# Antibody replacements against Staphylococcus ThiS

The target is ThiS, a small sulfur carrier protein from Staphylococcus.

Target sequence: MVNTKEVSLMNLNINGDAFEIDRLMTIAELIECLEIEGKRIAIELNGQVIKRSLWPTYTLSDNDQIEILEFVGGG

The binder is an antibody Fv with a heavy chain (HC) and a light chain (LC).

Starting sequences: VH: QVQLQETGGGLVQPGASMKLSCKASGFQISIYKIYWVRQRPGQGLEWVAWINSSRRRTDYNDKVKGRATITRDTSSNTAYLQMSSLTSEDTAVYYCARLYKSGAYWGQGTTVTVSS VL: DIVLTQTPLTLPVSPGQRATISCRASQSLLFDDDNYLQWYQQKPGQPPKLLVYWATKLASGVPARFSGSGSGTDFTLTIHPVEPEDFATYFCQQDYSYRITFGGGTKLEIK

Predicted structure:
């Protein structure tokens, strides 16, 4: 219990569904943690599309609203 | 652990409708693209439909477009495939799947038999 | 839709030998340095089991005797040495397009 106070549960909303994470993470880390296809998606966070180049450094905040948008078609 | 389980198969008459269920456990269904794939007796695999992580996007094999609807219910963590106007060409084992690079998760399948 | 053509349709081999299965795509499956082609094994009455993803990468728990190779439109699954439990049907599958398609299958048979 002692060291768990530095690891806060954060609540995200991903695609309209509640999702808890147990550590501070970036968008890139979330994508890896979820094991989703990263190359053919866009991330909309709180109504704004976040450039892929920012994903490794963009730290998520409690109650962030995330929409994972998939590109359609193979080209 | 990730699991998918299909239900709702059985014997149906031509022209009837069916609704198949895909119950997911070990992951939240709202986050992942879910596929329905079928396999006719003695034949290969054929994609039927998908529903993406956003509820706004679905797509269907041309063979079922217009008579198939894929949906999901996040509260029960279940995806559904409804099909109408069934013919003998729809007789198959129906699988739901979450297909992601190093991890492909398939249900055990549910059999739909369309016979007159 | 992307057509995947597998050869051969049946492949008789003896345990201990090398099996080579080919898959040709009607267009390139290469996107951003990865080939969006998978190999599956399927035994009667069972769902498909993933062996190889992105043309060359072994799925977790898959024995090293399985390997994938190729790029663009031409892909190969190799089994060496073939073990008795490997007699099954093998499918290639692409997800370059979300309208995923499968090869017609190759039945690996005991010779």
């Amino acid at each position: 219990m002692v060291n768990t106070k530095e690891v806060s549960l954060m609540n995200l909303n991903i695609n309209g569904d509640a999702f808890e994470i147990d550590r501070l993470m970036t968008i890139a880390e979330l994508i890896e943690c979820l094991e989703i296809e990263g190359k053919r998606i866009a991330i909309e966070l709180n109504g704004q599309v976040i450039k892929r180049s920012l994903w490794p450094t963009y730290t998520l905040s409690d109650n962030d609203q995330i929409e994972i948008l998939e590109f359609v078609g193979g080209g | 652990q990730v699991q998918l389980q299909e239900t709702g198969g059985g014997l149906v008459q031509p022209g009837a409708s069916m609704k198949l269920s895909c119950k997911a456990s070990g992951f939240q269904i709202s986050i992942y693209k879910i596929y329905w794939v079928r396999q006719r007796p003695g034949q290969g695999l054929e994609w039927v439909a998908w529903i993406n992580s956003s509820r706004r996007r679905t797509d269907y094999n041309d063979k079922v477009k217009g008579r198939a609807t894929i949906t999901r219910d996040t509260s029960s963590n279940t995806a559904y495939l409804q099909m109408s106007s069934l013919t003998s060409e729809d007789t198959a084992v129906y699988y739901c799947a979450r297909l992601y690079k190093s991890g492909a998760y398939w249900g055990q399948g549910t059999t739909v038999t369309v016979s007159s | 839709d992307i057509v995947l053509t597998q050869t051969p349709l049946t492949l008789p081999v003896s345990p201990g030998q090398r099996a080579t299965i080919s898959c040709r795509a009607s267009q390139s499956l290469l996107f951003d340095d990865d080939n969006y082609l998978q190999w599956y094994q399927q035994k009667p009455g069972q769902p498909p089991k993933l062996l190889v993803y992105w043309a060359t990468k072994l799925a977790s728990g898959v024995p090293a005797r399985f390997s994938g190779s190729g790029s663009g439109t031409d892909f190969t699954l190799t089994i060496h040495p073939v073990e008795p439990e490997d007699f099954a049907t093998y499918f290639c599958q692409q997800d370059y397009s979300y309208r995923i398609t499968f090869g017609g299958g190759t039945k690996l048979e005991i010779k």

The site spans the target's strand residues I14–F19, a helix and loop at L34–R40, and the C-terminal stretch from E67. Binder residues carry HC or LC and are numbered sequentially along each chain; unprefixed residues are the target's.

All structures and binding changes here are computed predictions, not observations. Each variant is built on and compared with the template, the best design so far.

## HC R57P + HC Y100D

HC R57 rests on V72, and HC Y100 on E35, I36 and E37. Does replacing them reduce predicted binding?

Result: Yes, it reduces it. No reliable pose emerges. Aspartate may be repelled by the glutamates, or proline may distort its loop.

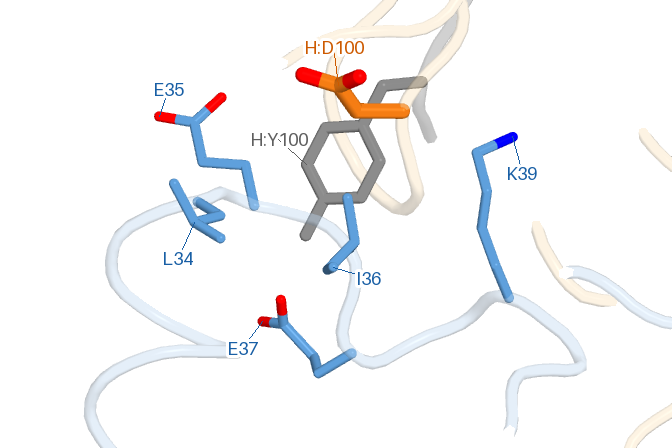
HC Y100D near target L34–E37 and K39, with the old side chain gray, the new orange and target residues blue. These views use one predicted model apiece and draw its polar contacts as dashes; the text counts only contacts that most of the models share.

## HC K33R + LC D32L

HC K33 forms a salt bridge with E70, while LC D32 lies against K39 and makes a backbone hydrogen bond to it. Does this pair give better predicted affinity?

Result: No, poorer affinity. The pose is uncertain, but leucine removes a negative charge that plausibly suits K39.

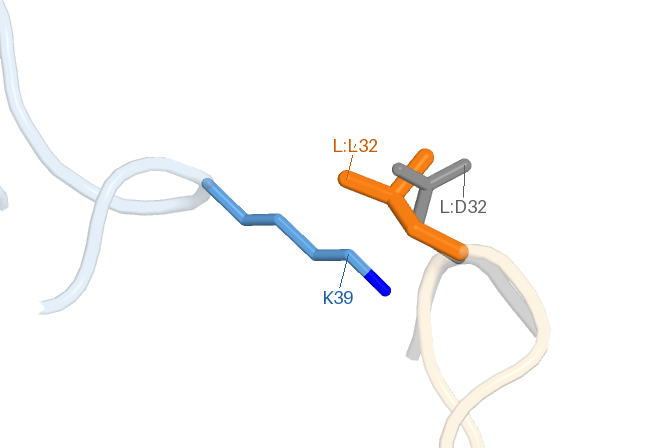
LC D32L beside target K39, with the variant laid onto the earlier design's pose.

## HC Y32W + LC Y36F

HC Y32 hydrogen-bonds to the L34 backbone and touches I36; LC Y36 bonds to E37 and touches R40. Would these replacements make modelled binding worse or better?

Result: Worse. The model cannot place the binder confidently. Both hydroxyls disappear, so lost hydrogen bonds are a possible cause.

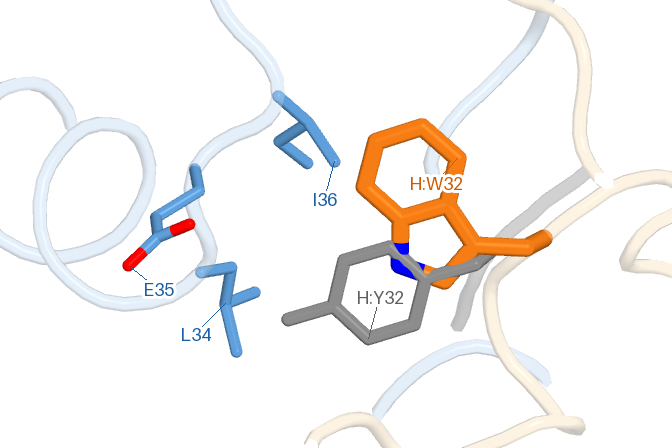
HC Y32W beside target L34, E35 and I36.

## HC R57E + HC G103K

HC R57 rests on V72, and HC G103 has no steady contact. Is this variant a predicted improvement?

Result: Yes, an improvement, and it becomes the template. HC K103 forms a salt bridge with E35, while HC E57 only grazes E70 and V72. The new charge pair is the likelier contributor, though neither replacement is tested alone.

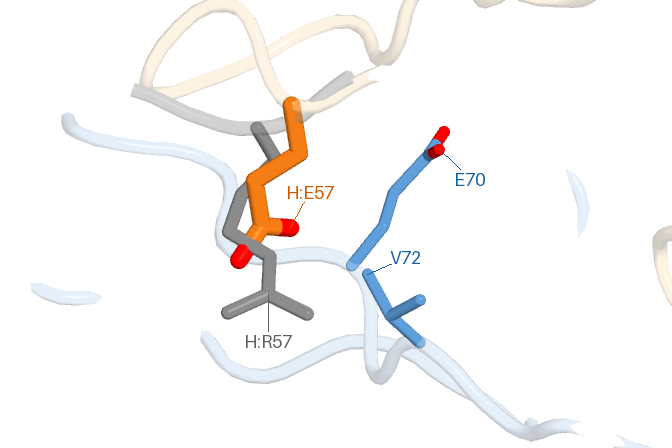
HC R57E beside target E70 and V72.

## HC Q28R + HC K33P + HC Y100N

HC Q28 bonds to the A18 backbone and touches F19. HC K33 pairs with E70, and HC Y100 now bonds to E70 while touching E35 and I36. Does this trio reduce predicted binding?

Result: No, it increases it, and all three carry forward. HC R28 forms a salt bridge with D17, HC P33 lies against E70, and HC N100 bonds to the E35 backbone. HC S53 also gains a bond to the I68 backbone. Together these may outweigh the lost E70 salt bridge.

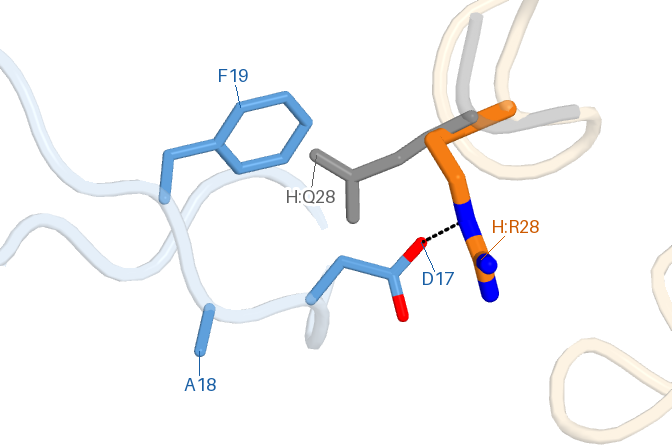
HC Q28R beside target D17, A18 and F19.

## HC R28N + LC D32N

HC R28 pairs with D17 and touches F19, and LC D32 holds K39. Do two asparagines give better predicted affinity?

Result: No, poorer affinity. HC N28 keeps only a hydrogen bond and packing, and LC N32 hardly reaches K39. Complementary charge probably matters at one or both positions.

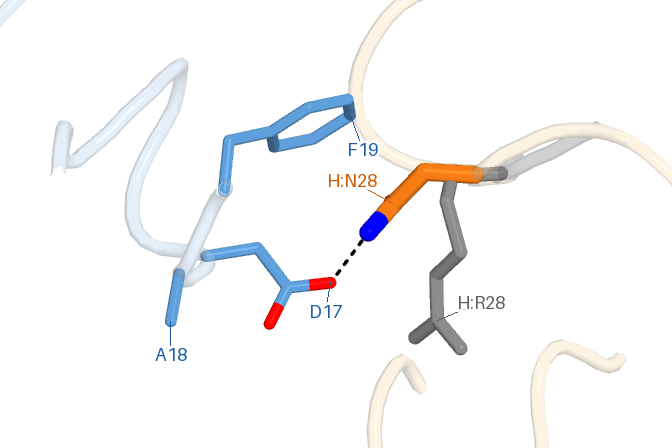
HC R28N beside target D17, A18 and F19.

## LC F31L + LC Y96F

LC F31 lies against R40 and G74; LC Y96 touches G74 and bonds to R40 through its backbone. Would this pair make modelled binding worse or better?

Result: Neither, so the template stays. LC L31 only brushes R40, but LC F96 keeps the backbone bond, which needs no hydroxyl.

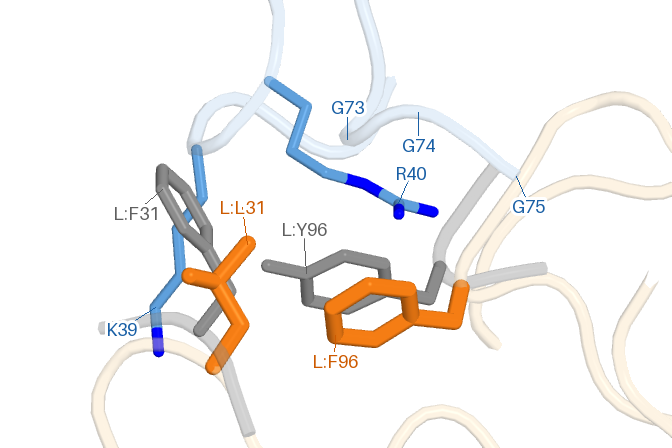
LC Y96F and LC F31L near target K39, R40 and G73–G75.

## LC F31V + LC Y36S

Both original rings touch R40, and LC Y36 also bonds to E37. Is this variant a predicted improvement?

Result: No, it's a step backward. The small side chains scarcely reach R40, the E37 bond goes, and LC D95 loses its salt bridge with R40. Since leucine was tolerated at LC 31, suspicion falls more on LC Y36S, although valine may contribute.

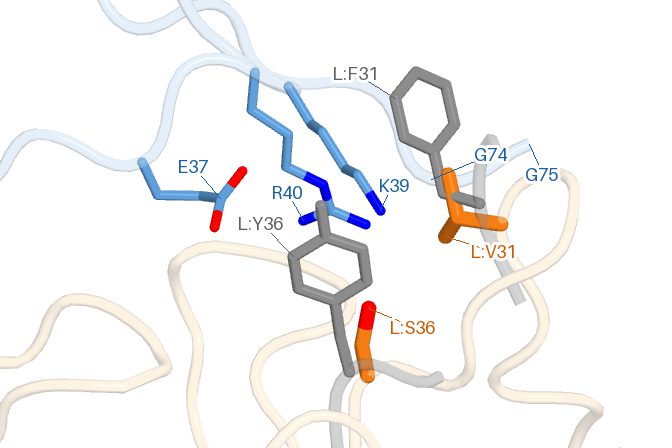
LC F31V and LC Y36S near target E37, K39, R40, G74 and G75.

## HC S30Q + HC I31L

HC S30 bonds to N15 and D17, and HC I31 nestles against I14, F19 and I36. Does replacing them reduce predicted binding?

Result: Yes, it reduces it. HC Q30 keeps both bonds, and HC L31 trades I36 for L34. Such similar contacts do not explain the loss.

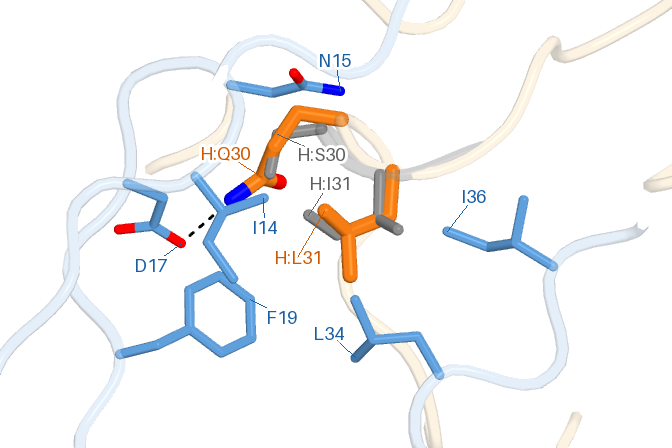
HC I31L and HC S30Q among target I14, N15, D17, F19, L34 and I36.

## LC D32E + LC Y96T

LC D32 holds K39, while LC Y96 touches G74 and makes its backbone bond to R40. Does this pair give better predicted affinity?

Result: Yes, better affinity, making this the template. LC E32 keeps K39 and adds a salt bridge with R52, probably through its longer reach. LC T96 preserves the backbone bond, and HC P33 and HC W50 now meet F71.

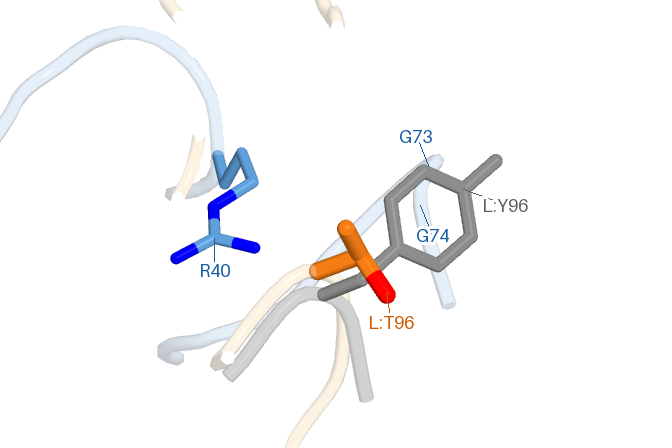
LC Y96T beside target R40, G73 and G74.

## HC I31F + HC Y32F + HC K101Y

HC I31 touches I14, F19 and L34. HC Y32 bonds to the L34 backbone, and HC K101 lies against E37. Would these replacements make modelled binding worse or better?

Result: Worse. HC F31 keeps the same neighbors and HC Y101 bonds to E37, but HC F32 loses the L34 bond. That loss, or removing a positive charge from an acidic patch, may be responsible.

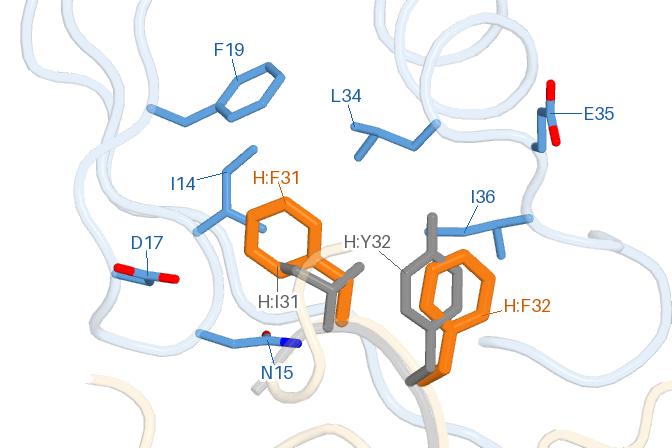
HC I31F and HC Y32F near target I14, F19 and L34–I36.

## HC P33K + HC N100F + LC D33G + LC S97T

HC P33 touches E70 and F71, HC N100 bonds to the E35 backbone, LC S97 touches G75, and LC D33 has no steady contact. Is this variant a predicted improvement?

Result: No, it's a step backward. HC K33 regains the E70 salt bridge and HC F100 covers E35–E37, yet HC N52 and HC S53 lose bonds to the E70 and I68 backbones. The larger side chains may displace that loop.

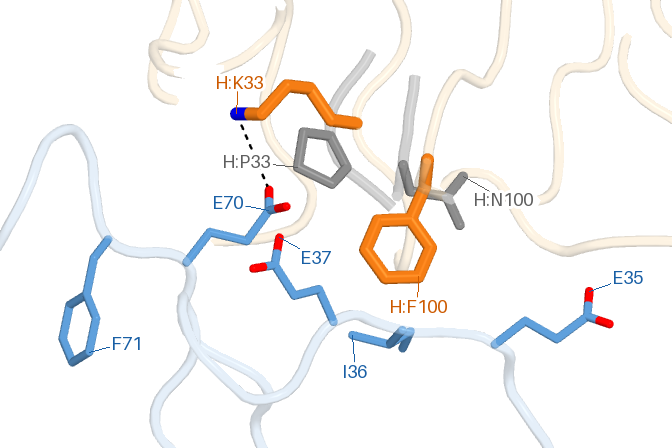
HC N100F and HC P33K near target E35–E37, E70 and F71.

## HC R56D + HC N100G + LC S97T

HC R56 has no steady contact, HC N100 bonds to the E35 backbone, and LC S97 touches G75. Does this trio reduce predicted binding?

Result: No, binding holds, and the template stays. Neither new HC residue engages the target, and LC T97 only grazes R40. The HC N100 bond appears dispensable.

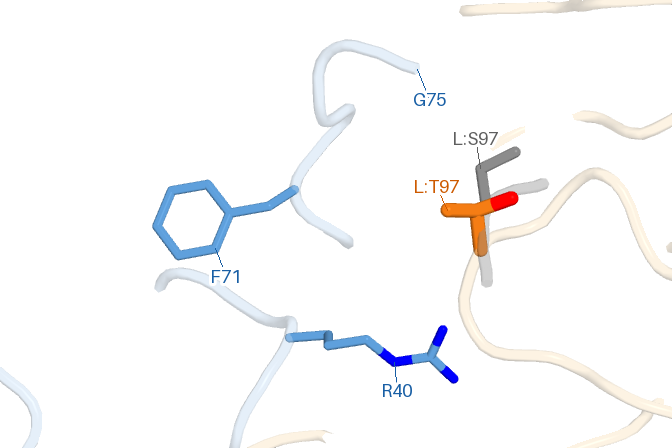
LC S97T near target R40, F71 and G75.

## HC S54L + HC R98P + LC Y36F

HC S54 bonds to E67 and touches L69, HC R98 brushes E35, and LC Y36 bonds to E37. Do these replacements give better predicted affinity?

Result: No, far poorer affinity. No dependable pose is found. Two hydroxyls vanish, and proline may deform the base of the third HC loop.

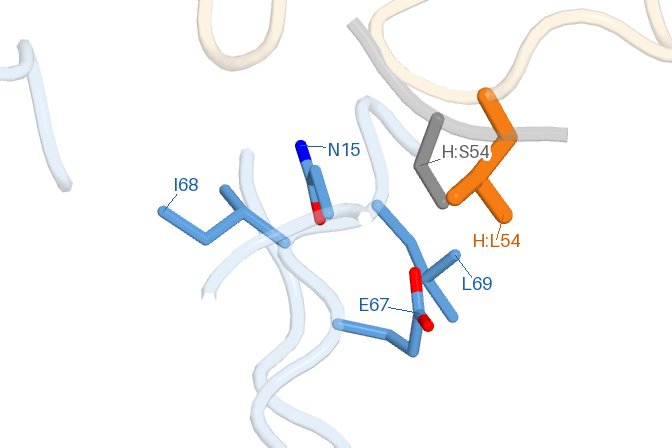
HC S54L near target N15 and E67–L69.

## HC I31W + HC Y32K + HC S53I

HC I31 sits against I14, F19 and L34, while HC Y32 and HC S53 bond to the L34 and I68 backbones. Would this trio make modelled binding worse or better?

Result: Much worse. Without a trustworthy pose the cause is uncertain, but tryptophan may crowd the hydrophobic patch while both anchoring hydroxyls are lost.

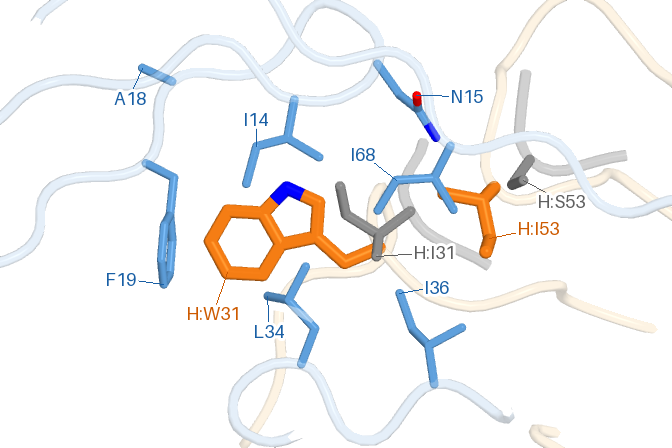
HC I31W and HC S53I near target I14, N15, F19, L34 and I68.

## HC N52S + HC N100G + LC N35S + LC S97T

HC N52 touches L69 and bonds to the E70 backbone, HC N100 bonds to the E35 backbone, LC S97 touches G75, and LC N35 has no steady contact. Is this variant a predicted improvement?

Result: Yes, an improvement, and all four carry forward. The new residues make little contact, but HC S53 gains bonds to N15 and E70, and HC W50 reaches V72. HC N100G and LC S97T earlier gave no gain alongside HC R56D, so perhaps the smaller HC S52 helps by letting its neighbors settle.

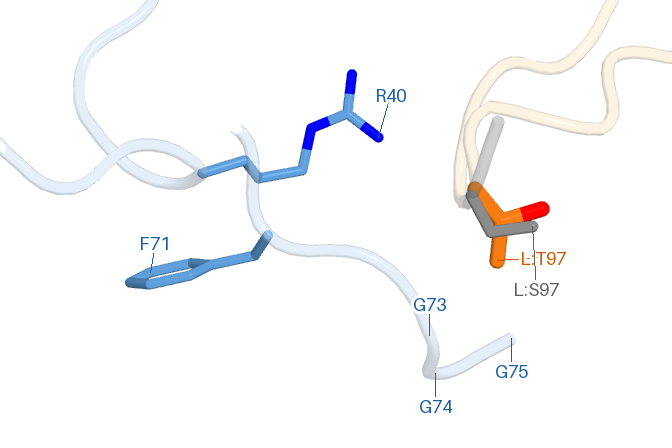
LC S97T near target R40, F71 and G73–G75.

## HC S53D + HC R56F + HC Y105F

HC S53 bonds to N15, E70 and the I68 backbone. HC R56 now touches L69, and HC Y105 brushes E35. Does this trio reduce predicted binding?

Result: Yes, it reduces it. HC D53 loses those bonds and puts a negative charge near E70, a likely repulsion. Neither phenylalanine makes steady contact.

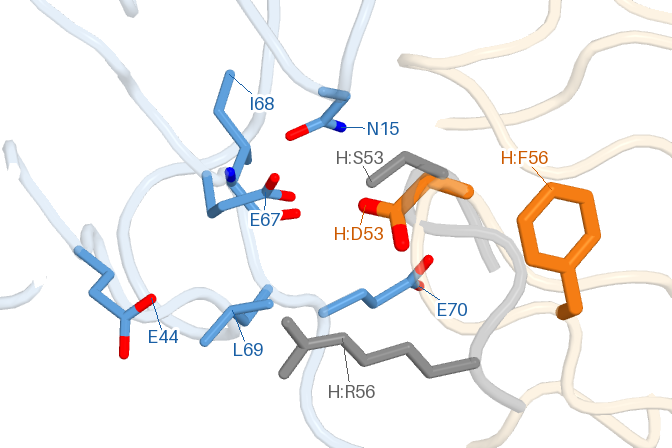
HC S53D and HC R56F near target N15, E44 and E67–E70.

## What ThiS wants from a binder

The best design is the last template, HC Q28R + HC K33P + HC N52S + HC R57E + HC Y100G + HC G103K + LC D32E + LC N35S + LC Y96T + LC S97T. Its modelled interface is confident, and it is predicted to bind far better than the start.

Final sequences: VH: QVQLQETGGGLVQPGASMKLSCKASGFRISIYPIYWVRQRPGQGLEWVAWISSSRRETDYNDKVKGRATITRDTSSNTAYLQMSSLTSEDTAVYYCARLGKSKAYWGQGTTVTVSS VL: DIVLTQTPLTLPVSPGQRATISCRASQSLLFEDDSYLQWYQQKPGQPPKLLVYWATKLASGVPARFSGSGSGTDFTLTIHPVEPEDFATYFCQQDTTYRITFGGGTKLEIK

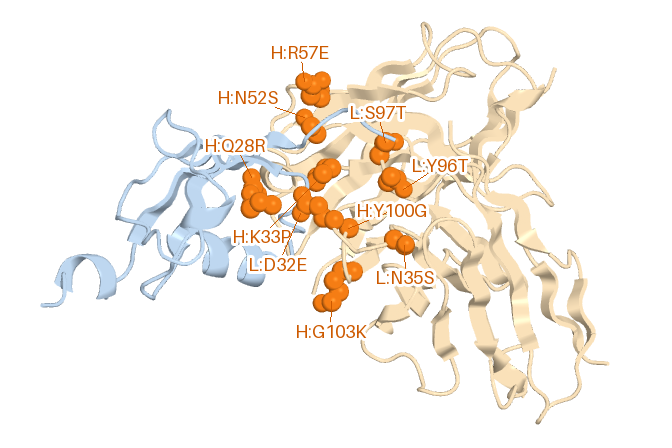
The final complex, with the target pale blue, the binder pale orange and side chains that differ from the start as orange spheres.

The predictions favor matching charges. HC R28 meets D17, HC R98 and HC K103 meet E35, and HC K101 meets E32. On the basic side, LC E32, LC D34 and LC D95 pair with R52, K39 and R40, respectively.

They also favor HC I31 against I14, F19 and L34, tyrosines at HC 32 and LC 36 for bonds to L34 and E37, and compact residues around E70, especially HC S53. LC 96 works through its backbone and tolerates varied side chains, while HC 100 can do without one.

Replacements came in groups, so individual effects remain inferences. Still, the predictions argue against removing those tyrosine hydroxyls, neutralizing LC 32, enlarging HC 31, or putting bulk or negative charge at HC 53.